Target: cysteine methyltransferase from an Acidobacteriota bacterium.

Target sequence: MDSAIIRNEIYRIVRKIPRGSVLSYGDIGRIVGTGPRQVAAAMRACPAGLPWHRVVGAGGTIRTPGEYAWIQRERLIAEGIRFRGRGFSYDLYRWKTGKYPH

Starting nanobody (VHH), numbered sequentially: QVQLVESGGGLVQAGGSLRLSCVVSGSDFSSNAFGWYRQAPGKQRELVAAITVEGATKYVDSVKGRFTISKDNAKKTVYLQMNSLKPEDTADYFCNLLDPGLGLGKVWGQGTQVTVSS

Folding the sequences together gives this model.
Amino acid sequence: MDSAIIRNEIYRIVRKIPRGSVLSYGDIGRIVGTGPRQVAAAMRACPAGLPWHRVVGAGGTIRTPGEYAWIQRERLIAEGIRFRGRGFSYDLYRWKTGKYPH
Amino acid sequence: QVQLVESGGGLVQAGGSLRLSCVVSGSDFSSNAFGWYRQAPGKQRELVAAITVEGATKYVDSVKGRFTISKDNAKKTVYLQMNSLKPEDTADYFCNLLDPGLGLGKVWGQGTQVTVSS
Repeated sequence: MDSAIIRNEIYRIVRKIPRGSVLSYGDIGRIVGTGPRQVAAAMRACPAGLPWHRVVGAGGTIRTPGEYAWIQRERLIAEGIRFRGRGFSYDLYRWKTGKYPH
Repeated sequence: QVQLVESGGGLVQAGGSLRLSCVVSGSDFSSNAFGWYRQAPGKQRELVAAITVEGATKYVDSVKGRFTISKDNAKKTVYLQMNSLKPEDTADYFCNLLDPGLGLGKVWGQGTQVTVSS
């Protein structure tokens, strides 16, 4: 499958993640039929305005580098996500759609 | 695409104040975090202040208590109020979105020069 097609599907899923919910790179990968590293690569190139802050590492971790890590944390806190140290309970905030296209 | 127009720089004596403005177009202003960067001659561009969508702010230690970042969603404008200016603040100042996806396509404005004399 063309990498641009996969990337656009990743962005379509990410755009739909509701405020206060998250998805992991791995869970997005399972939805679109790719691995978490390809999802991470797509997120590094994501368009402006995408809710990139709602995409998190396994188990509720912040994986974005540098200055973006602080922004992601603050935006998630403002959306009601409760951090314990550097992370939070992924299962508590995971977007529970009931359907994952495969 | 995204366009950024910085203004408000100039020559000022140490201890003085300046207010920088950054008008942003070509993006959804209210959905983005923003930062002010500066670049002194021969140095890399560095982030000095940031503001999130929700209004949370962060500053590098060297400007804490002296600089204030703010924004006006209606005017699509980001501001940097700079007080108690020091010669070390002399630099070109730039604004930009704080969005990890813009790395390859990140566009910079012309910047606005701030020169602080002794």

All structures and binding outcomes here come from computation, and none is a measurement.

## Candidate 1: positions 57 and 101

The binder's Thr57→Ile and Gly101→Ser replace residues that only graze the target, at Trp70 and at Arg44 to Cys46 respectively. With these changes, the complex is predicted to hold about as well as before. Ser101 packs against the target's Cys46 and hydrogen-bonds to its backbone, to no evident benefit, while Ile57 remains peripheral. The starting design stays the current lead.

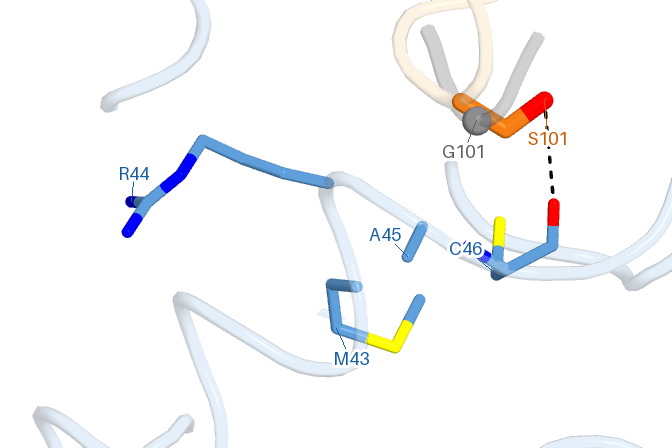
Gly101→Ser beside target Met43 to Cys46, with the old side chain gray, the new one orange and target residues blue. Dashes in these pictures mark polar contacts in a single prediction; the discussion ignores those that don't recur across predictions.

## Candidate 2: positions 58 and 99

Lys58→Met alters a CDR2 residue lying on the target's Trp70, and Asp99→Arg a CDR3 residue brushing its Ala48, Gly49, Trp52 and Tyr68. Together, the changes increase the binder's predicted affinity. Met58 keeps the Trp70 contact, and Arg99 packs against Ala48 and forms a backbone hydrogen bond to Tyr68. An uncharged side chain may suit the tryptophan better, but either change could be responsible. Both are carried forward.

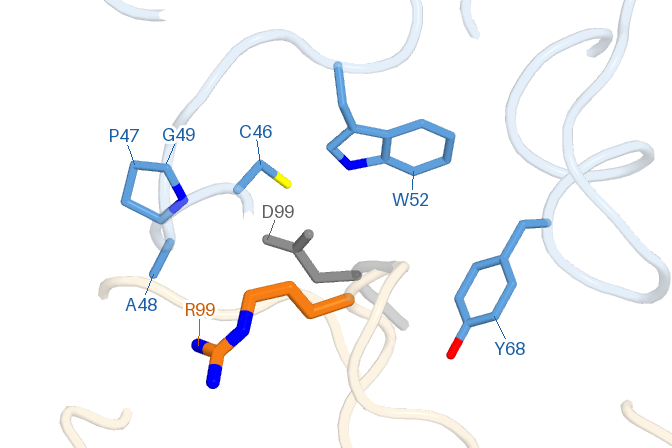
Asp99→Arg near target Ala48, Trp52 and Tyr68.

## Candidate 3: positions 58, 59 and 102

Met58→Leu changes a contact with the target's Trp70, while Tyr59→Glu and Leu102→His affect residues with no stable partner. In summary, the trio is a predicted setback. No reliable binding arrangement emerges, so contacts cannot identify the cause, and the current lead stands.

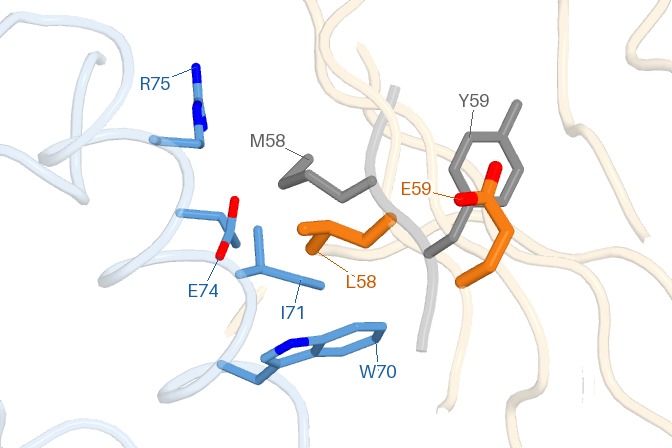
Met58→Leu and Tyr59→Glu near target Trp70, Ile71 and Glu74.

## Candidate 4: positions 100, 102 and 103

Pro100→Trp, Leu102→Arg and Gly103→Asp all fall in CDR3, where the proline rests on the target's Trp52 and Tyr68 and the other two make no lasting contact. The computed outcome for target engagement is an improvement.

Trp100 keeps both aromatic partners, adds the target's Arg44, Thr64 and Pro65, and hydrogen-bonds to the Met43 backbone. Arg102 lies against the target's Ala45 and Pro47 and pairs backbone to backbone with Cys46. Asp103 has no steady partner. The broader footprint probably outweighs a lost hydrogen bond from binder Tyr37 to target Glu67. All three changes join the current lead.

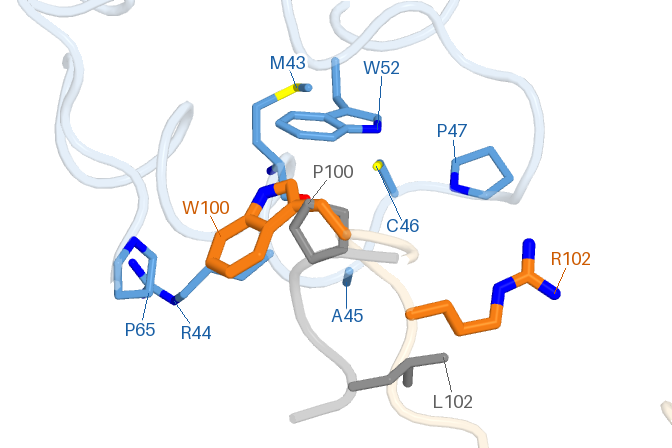
Pro100→Trp and Leu102→Arg against target Met43 to Pro47, Trp52 and Pro65.

## Candidate 5: position 104

Leu104→Gly removes a side chain with no consistent target contact. If it is introduced, binding is expected to improve. Gly104 merely skims the target's Tyr68, and binder Arg99 stops packing against target Ala48, so contacts do not explain the gain. Glycine may let the loop bend more comfortably, and it is retained.

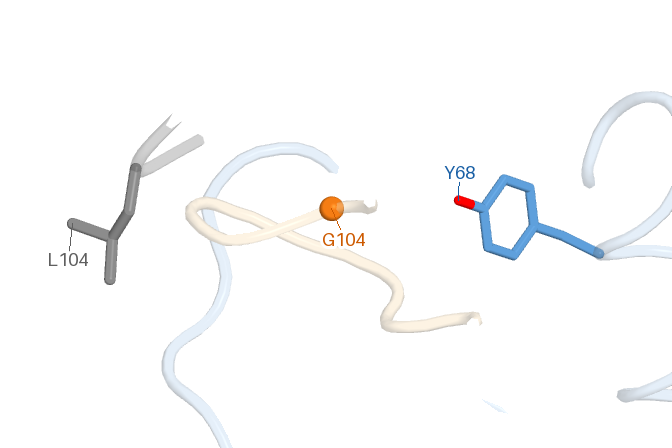
Leu104→Gly near target Tyr68, with the old binder overlaid on the new pose.

## Candidate 6: positions 58, 100 and 101

This candidate combines Met58→Asn, at the target's Trp70, with Trp100→Pro, at the broad patch around its Trp52, and Gly101→Met, beside its Met43 to Cys46. Owing to these changes, the modelled complex weakens sharply. Its geometry is uncertain. Losing the large tryptophan ring is a plausible cause, though the other changes may contribute. None is kept.

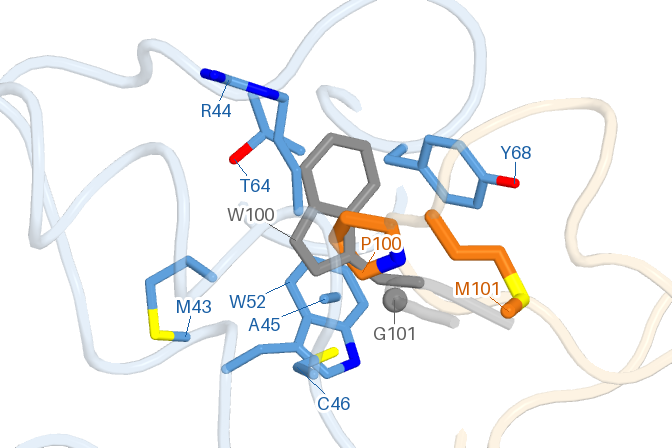
Trp100→Pro and Gly101→Met near target Met43 to Cys46, Trp52 and Tyr68.

## Candidate 7: positions 99 and 101

Arg99→Tyr and Gly101→Ser replace light contacts with the target's Tyr68 and Met43 to Cys46, respectively. Within the binder, the pair greatly decreases predicted affinity, leaving no dependable placement on the target. Serine was tolerated in candidate 1, which casts suspicion on the tyrosine, although the loop has since changed. The current lead holds.

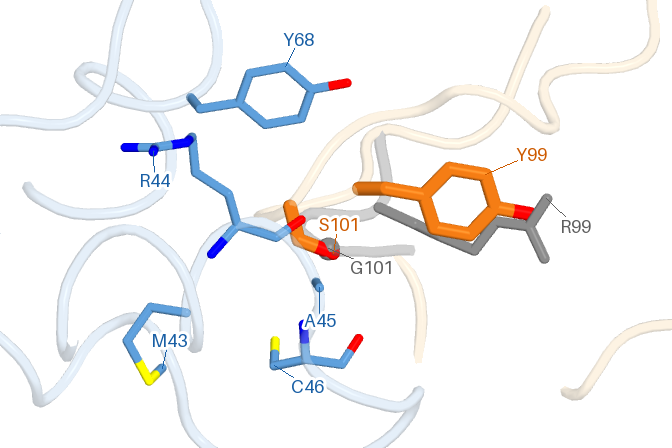
Arg99→Tyr and Gly101→Ser near target Met43 to Cys46 and Tyr68, overlaid on the earlier design's pose.

## Candidate 8: position 98

Leu98→Ile reshapes a side chain sitting against the target's Glu67 and Ile71. The prediction amounts to an improvement. Ile98 keeps both partners and adds Tyr68. Binder Tyr37, Thr52 and Trp100 gain packing on target Glu67, Arg75 and Met43 respectively, while binder Glu54 and Ala56 lose it on target Ala78 and Glu74. Branching nearer the backbone probably fits this helix face better, and Ile98 enters the current lead.

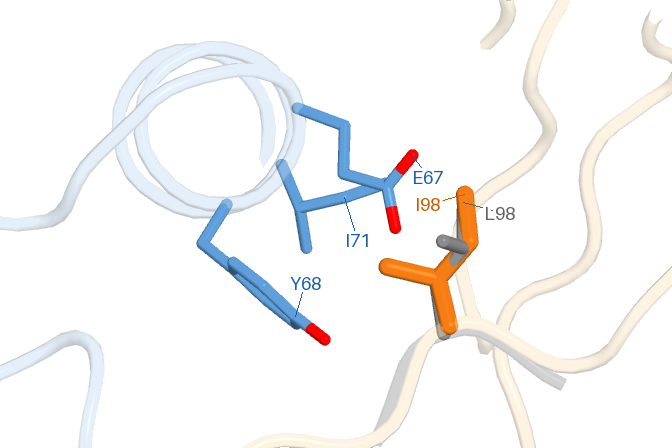
Leu98→Ile against target Glu67, Tyr68 and Ile71.

## Candidate 9: positions 50, 53 and 99

Ala50→Asn changes a residue packed against the target's Trp70, while Val53→Pro and Arg99→Ala change ones that graze its Arg75 and Tyr68. The modelled outcome for engagement is a loss. Asn50 still meets Trp70, Pro53 now packs against Arg75 and Ala99 stays marginal, but binder Trp100 loses its packing on target Met43. With contacts gained as well as lost, no single cause stands out. The candidate is dropped.

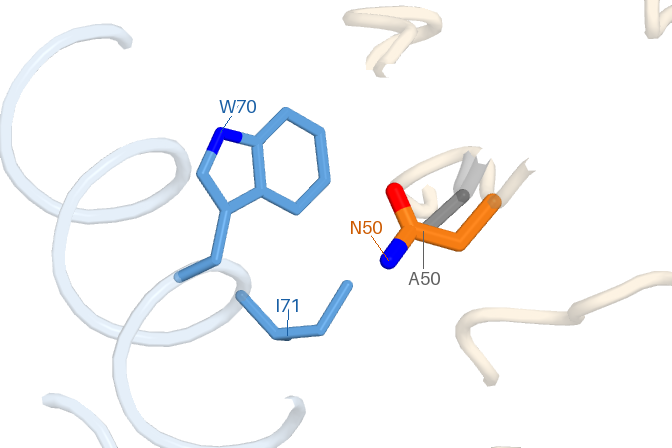
Ala50→Asn beside target Trp70 and Ile71.

## Candidate 10: position 100

Trp100→Val shrinks the residue spanning the target's Met43, Arg44, Trp52, Thr64, Pro65 and Tyr68. With valine introduced, binding is expected to weaken greatly. Only the Trp52 and Tyr68 contacts survive, and the hydrogen bond to Met43 disappears. Valine appears too small to fill this site, so tryptophan stays.

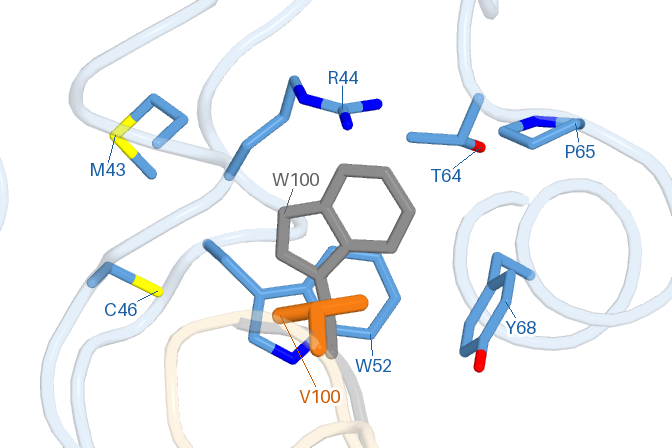
Trp100→Val among target Met43, Arg44, Trp52, Thr64, Pro65 and Tyr68.

## Candidate 11: positions 101 and 102

Gly101→Leu adds bulk beside the target's Met43 to Cys46. Arg102→Trp replaces a residue that packs against its Ala45 and Pro47 and hydrogen-bonds to the Ala45 and Cys46 backbones. Owing to the pair, the predicted complex becomes much weaker, with no trustworthy pose. Crowding or the lost positive charge could be responsible, and neither change is adopted.

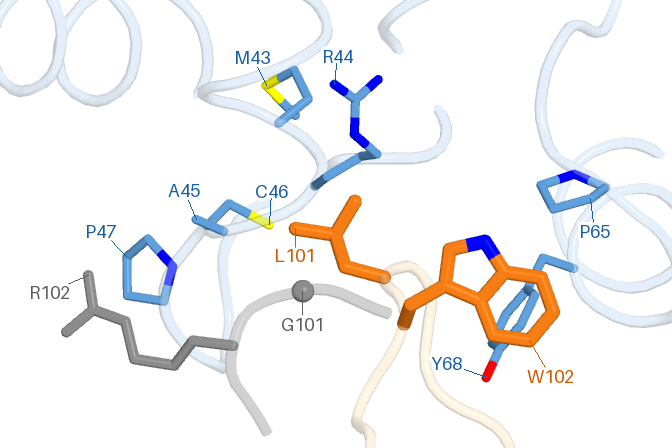
Gly101→Leu and Arg102→Trp near target Met43 to Pro47, overlaid on the earlier design's pose.

## Candidate 12: position 57

Thr57→Met alters a residue just within reach of the target's Glu74. The change leaves predicted affinity essentially unaltered. Met57 finds no steady partner, suggesting that this position contributes little, and the current lead keeps threonine.

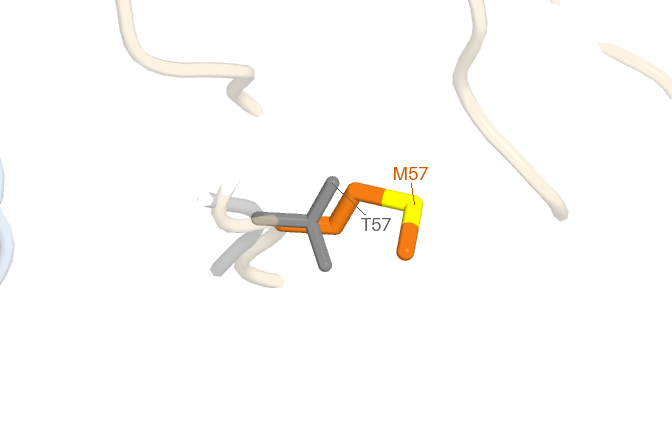
Thr57→Met, with no target residue close enough to draw.

## Candidate 13: position 102

Arg102→Ser shortens the residue lying along the target's Ala45 to Pro47. In summary, this is a large predicted setback. Ser102 retains the Ala45 packing and the backbone bond with Cys46, but loses Pro47 and the hydrogen bond to Ala45. Binder Trp100 also stops packing against target Met43. Length or positive charge probably matters here, and arginine remains.

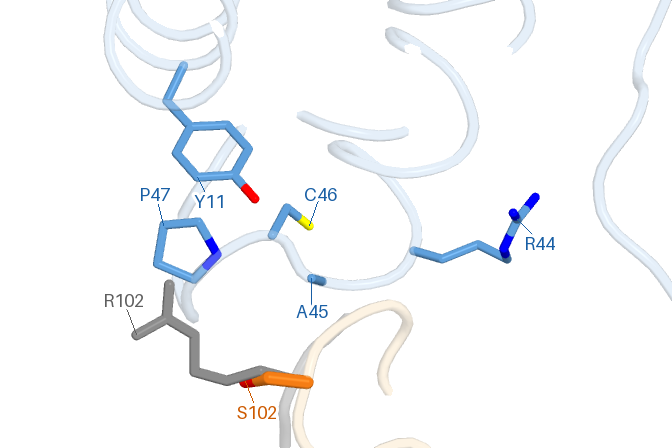
Arg102→Ser near target Tyr11 and Arg44 to Pro47.

## Candidate 14: position 99

Arg99→Lys keeps the charge of a residue that only brushes the target's Tyr68. The computed result for engagement is a loss. Lys99 makes the same faint contact, while binder Thr52 and Glu54 lose their packing on target Arg75. Charge alone seems insufficient, and arginine may help position the binder indirectly. The current lead is unchanged.

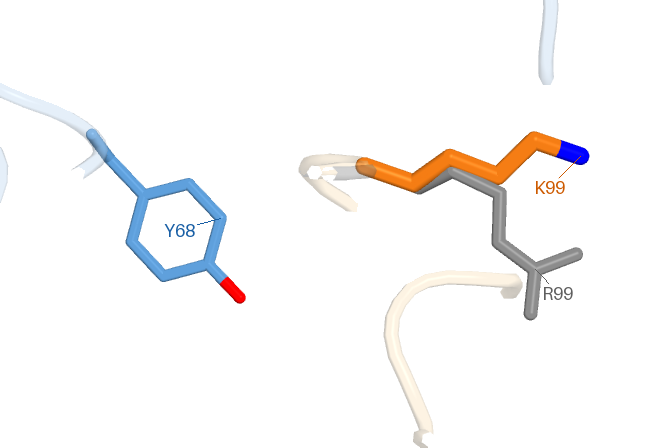
Arg99→Lys near target Tyr68.

## Candidate 15: position 100

Trp100→Met puts a flexible chain in place of the ring that reaches from the target's Met43 to its Tyr68. If methionine is introduced, binding is predicted to weaken. It packs against the target's Cys46, Trp52, Thr64 and Tyr68, but gives up Met43, Arg44, Pro65 and the hydrogen bond. The penalty is smaller than with valine, consistent with a site that rewards coverage. Tryptophan is kept.

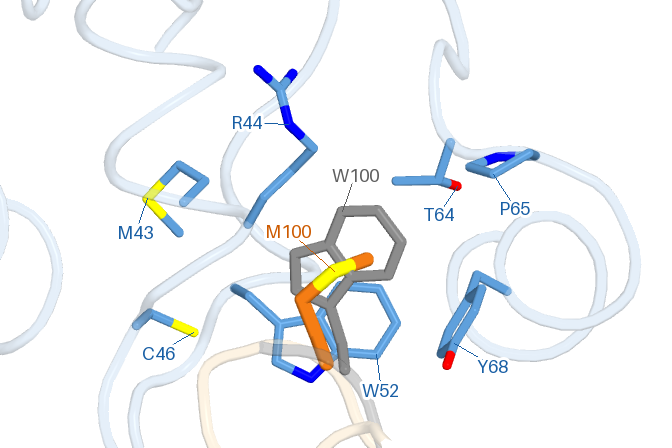
Trp100→Met among target Met43, Arg44, Cys46, Trp52, Thr64 and Tyr68.

## Candidate 16: position 102

Arg102→Lys offers another long, basic side chain to the target's Ala45 to Pro47. With this change, the modelled complex stays about as stable as before. Lys102 keeps just the contacts that serine kept, so the lost Pro47 packing and Ala45 hydrogen bond cannot alone explain serine's penalty. Charge or length is the likelier requirement. The current lead retains arginine.

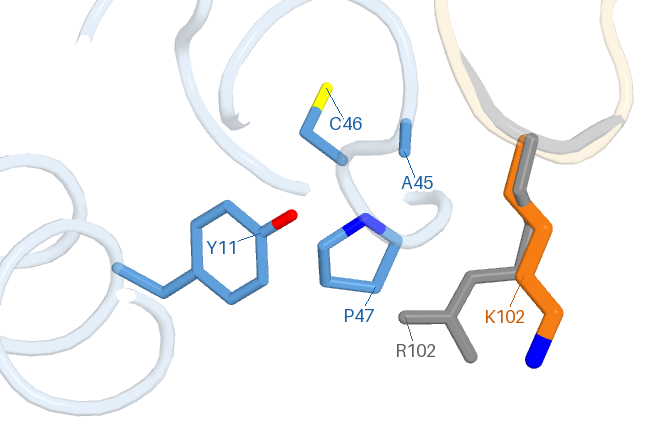
Arg102→Lys near target Tyr11, Ala45, Cys46 and Pro47.

## Candidate 17: positions 54, 105 and 106

Glu54→Val replaces a residue salt-bridged to the target's Arg75, though also near its like-charged Glu79. Gly105→Ala alters one without a stable contact, and Lys106→Trp one salt-bridged to the target's Glu67. These changes sharply decrease computed affinity, and no convincing arrangement is found. Removing two charge pairs is a likely cause, though neither is tested alone. The candidate is set aside.

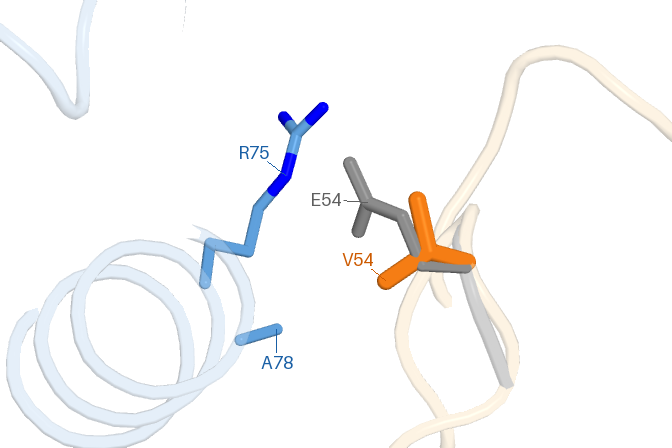
Glu54→Val near target Arg75 and Ala78, overlaid on the earlier design's pose.

## Candidate 18: position 105

Gly105→Lys adds a charge where the binder has no regular target contact. The predicted verdict is a neutral change. Lys105 finds no partner either, and binder Arg102 loses its packing on target Ala45 without evident cost. The position seems tolerant, and the current lead keeps glycine.

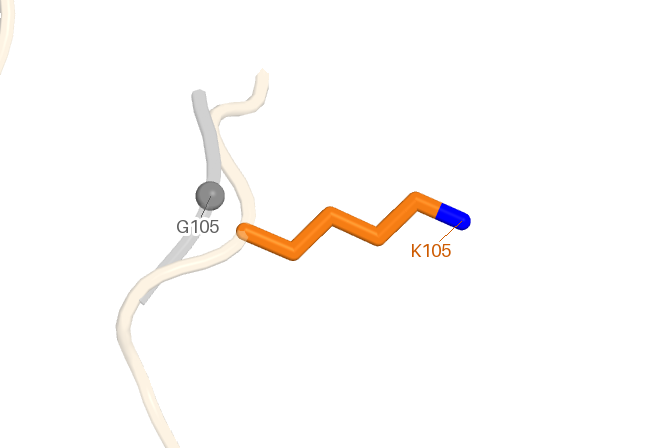
Gly105→Lys, with no target residue near enough to show.

## Candidate 19: position 99

Arg99→Tyr, now on its own, replaces the light contact with the target's Tyr68. The modelled outcome for engagement is a large loss. Tyr99 packs against the target's Pro47, Ala48 and Trp52, but the binder shifts, and its Tyr37 and Ile98 lose their contacts with target Glu67. The ring seems to gain local packing at the expense of the wider fit, and is not adopted.

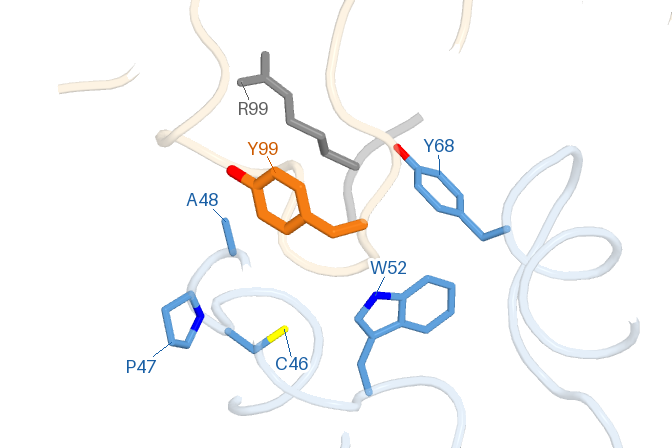
Arg99→Tyr near target Pro47, Ala48, Trp52 and Tyr68.

## The overall best design

Candidate 8 is the best design, carrying Lys58→Met, Leu98→Ile, Asp99→Arg, Pro100→Trp, Leu102→Arg, Gly103→Asp and Leu104→Gly. It is predicted to bind far better than the starting nanobody, with a confidently modelled interface.

Final sequence: QVQLVESGGGLVQAGGSLRLSCVVSGSDFSSNAFGWYRQAPGKQRELVAAITVEGATMYVDSVKGRFTISKDNAKKTVYLQMNSLKPEDTADYFCNLIRWGRDGGKVWGQGTQVTVSS

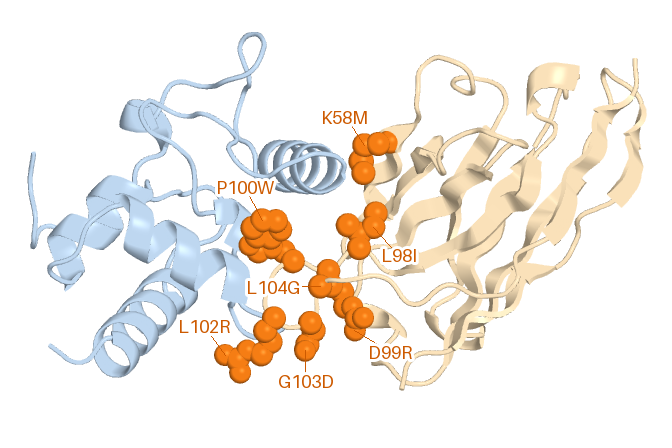
The final complex, with the target pale blue, the binder pale orange and side chains that differ from the start as orange spheres.

## What this target wants

In CDR3, the predictions favor tryptophan at 100, covering the target's patch around Trp52 and Tyr68 and hydrogen-bonding to the Met43 backbone. They also favor arginine or lysine at 102 alongside the target's Ala45 and Cys46, isoleucine at 98, arginine at 99 and glycine at 104.

Along the target helix from Glu67 to Arg75, the favored design places Leu47, Ala50, Met58 and Val60 against target Trp70, and Thr52 against target Ile71 and Arg75. Polar contacts flank this packing: binder Tyr37 and Lys106 engage target Glu67, and binder Glu54 pairs with target Arg75. These look worth preserving, though none is tested individually.

The predictions disfavor smaller residues at 100, serine at 102, and tyrosine or even lysine at 99. Bulk at 101 is suspect, but appears only alongside other changes. The substitutions tried at 57 and 105 offer no predicted gain.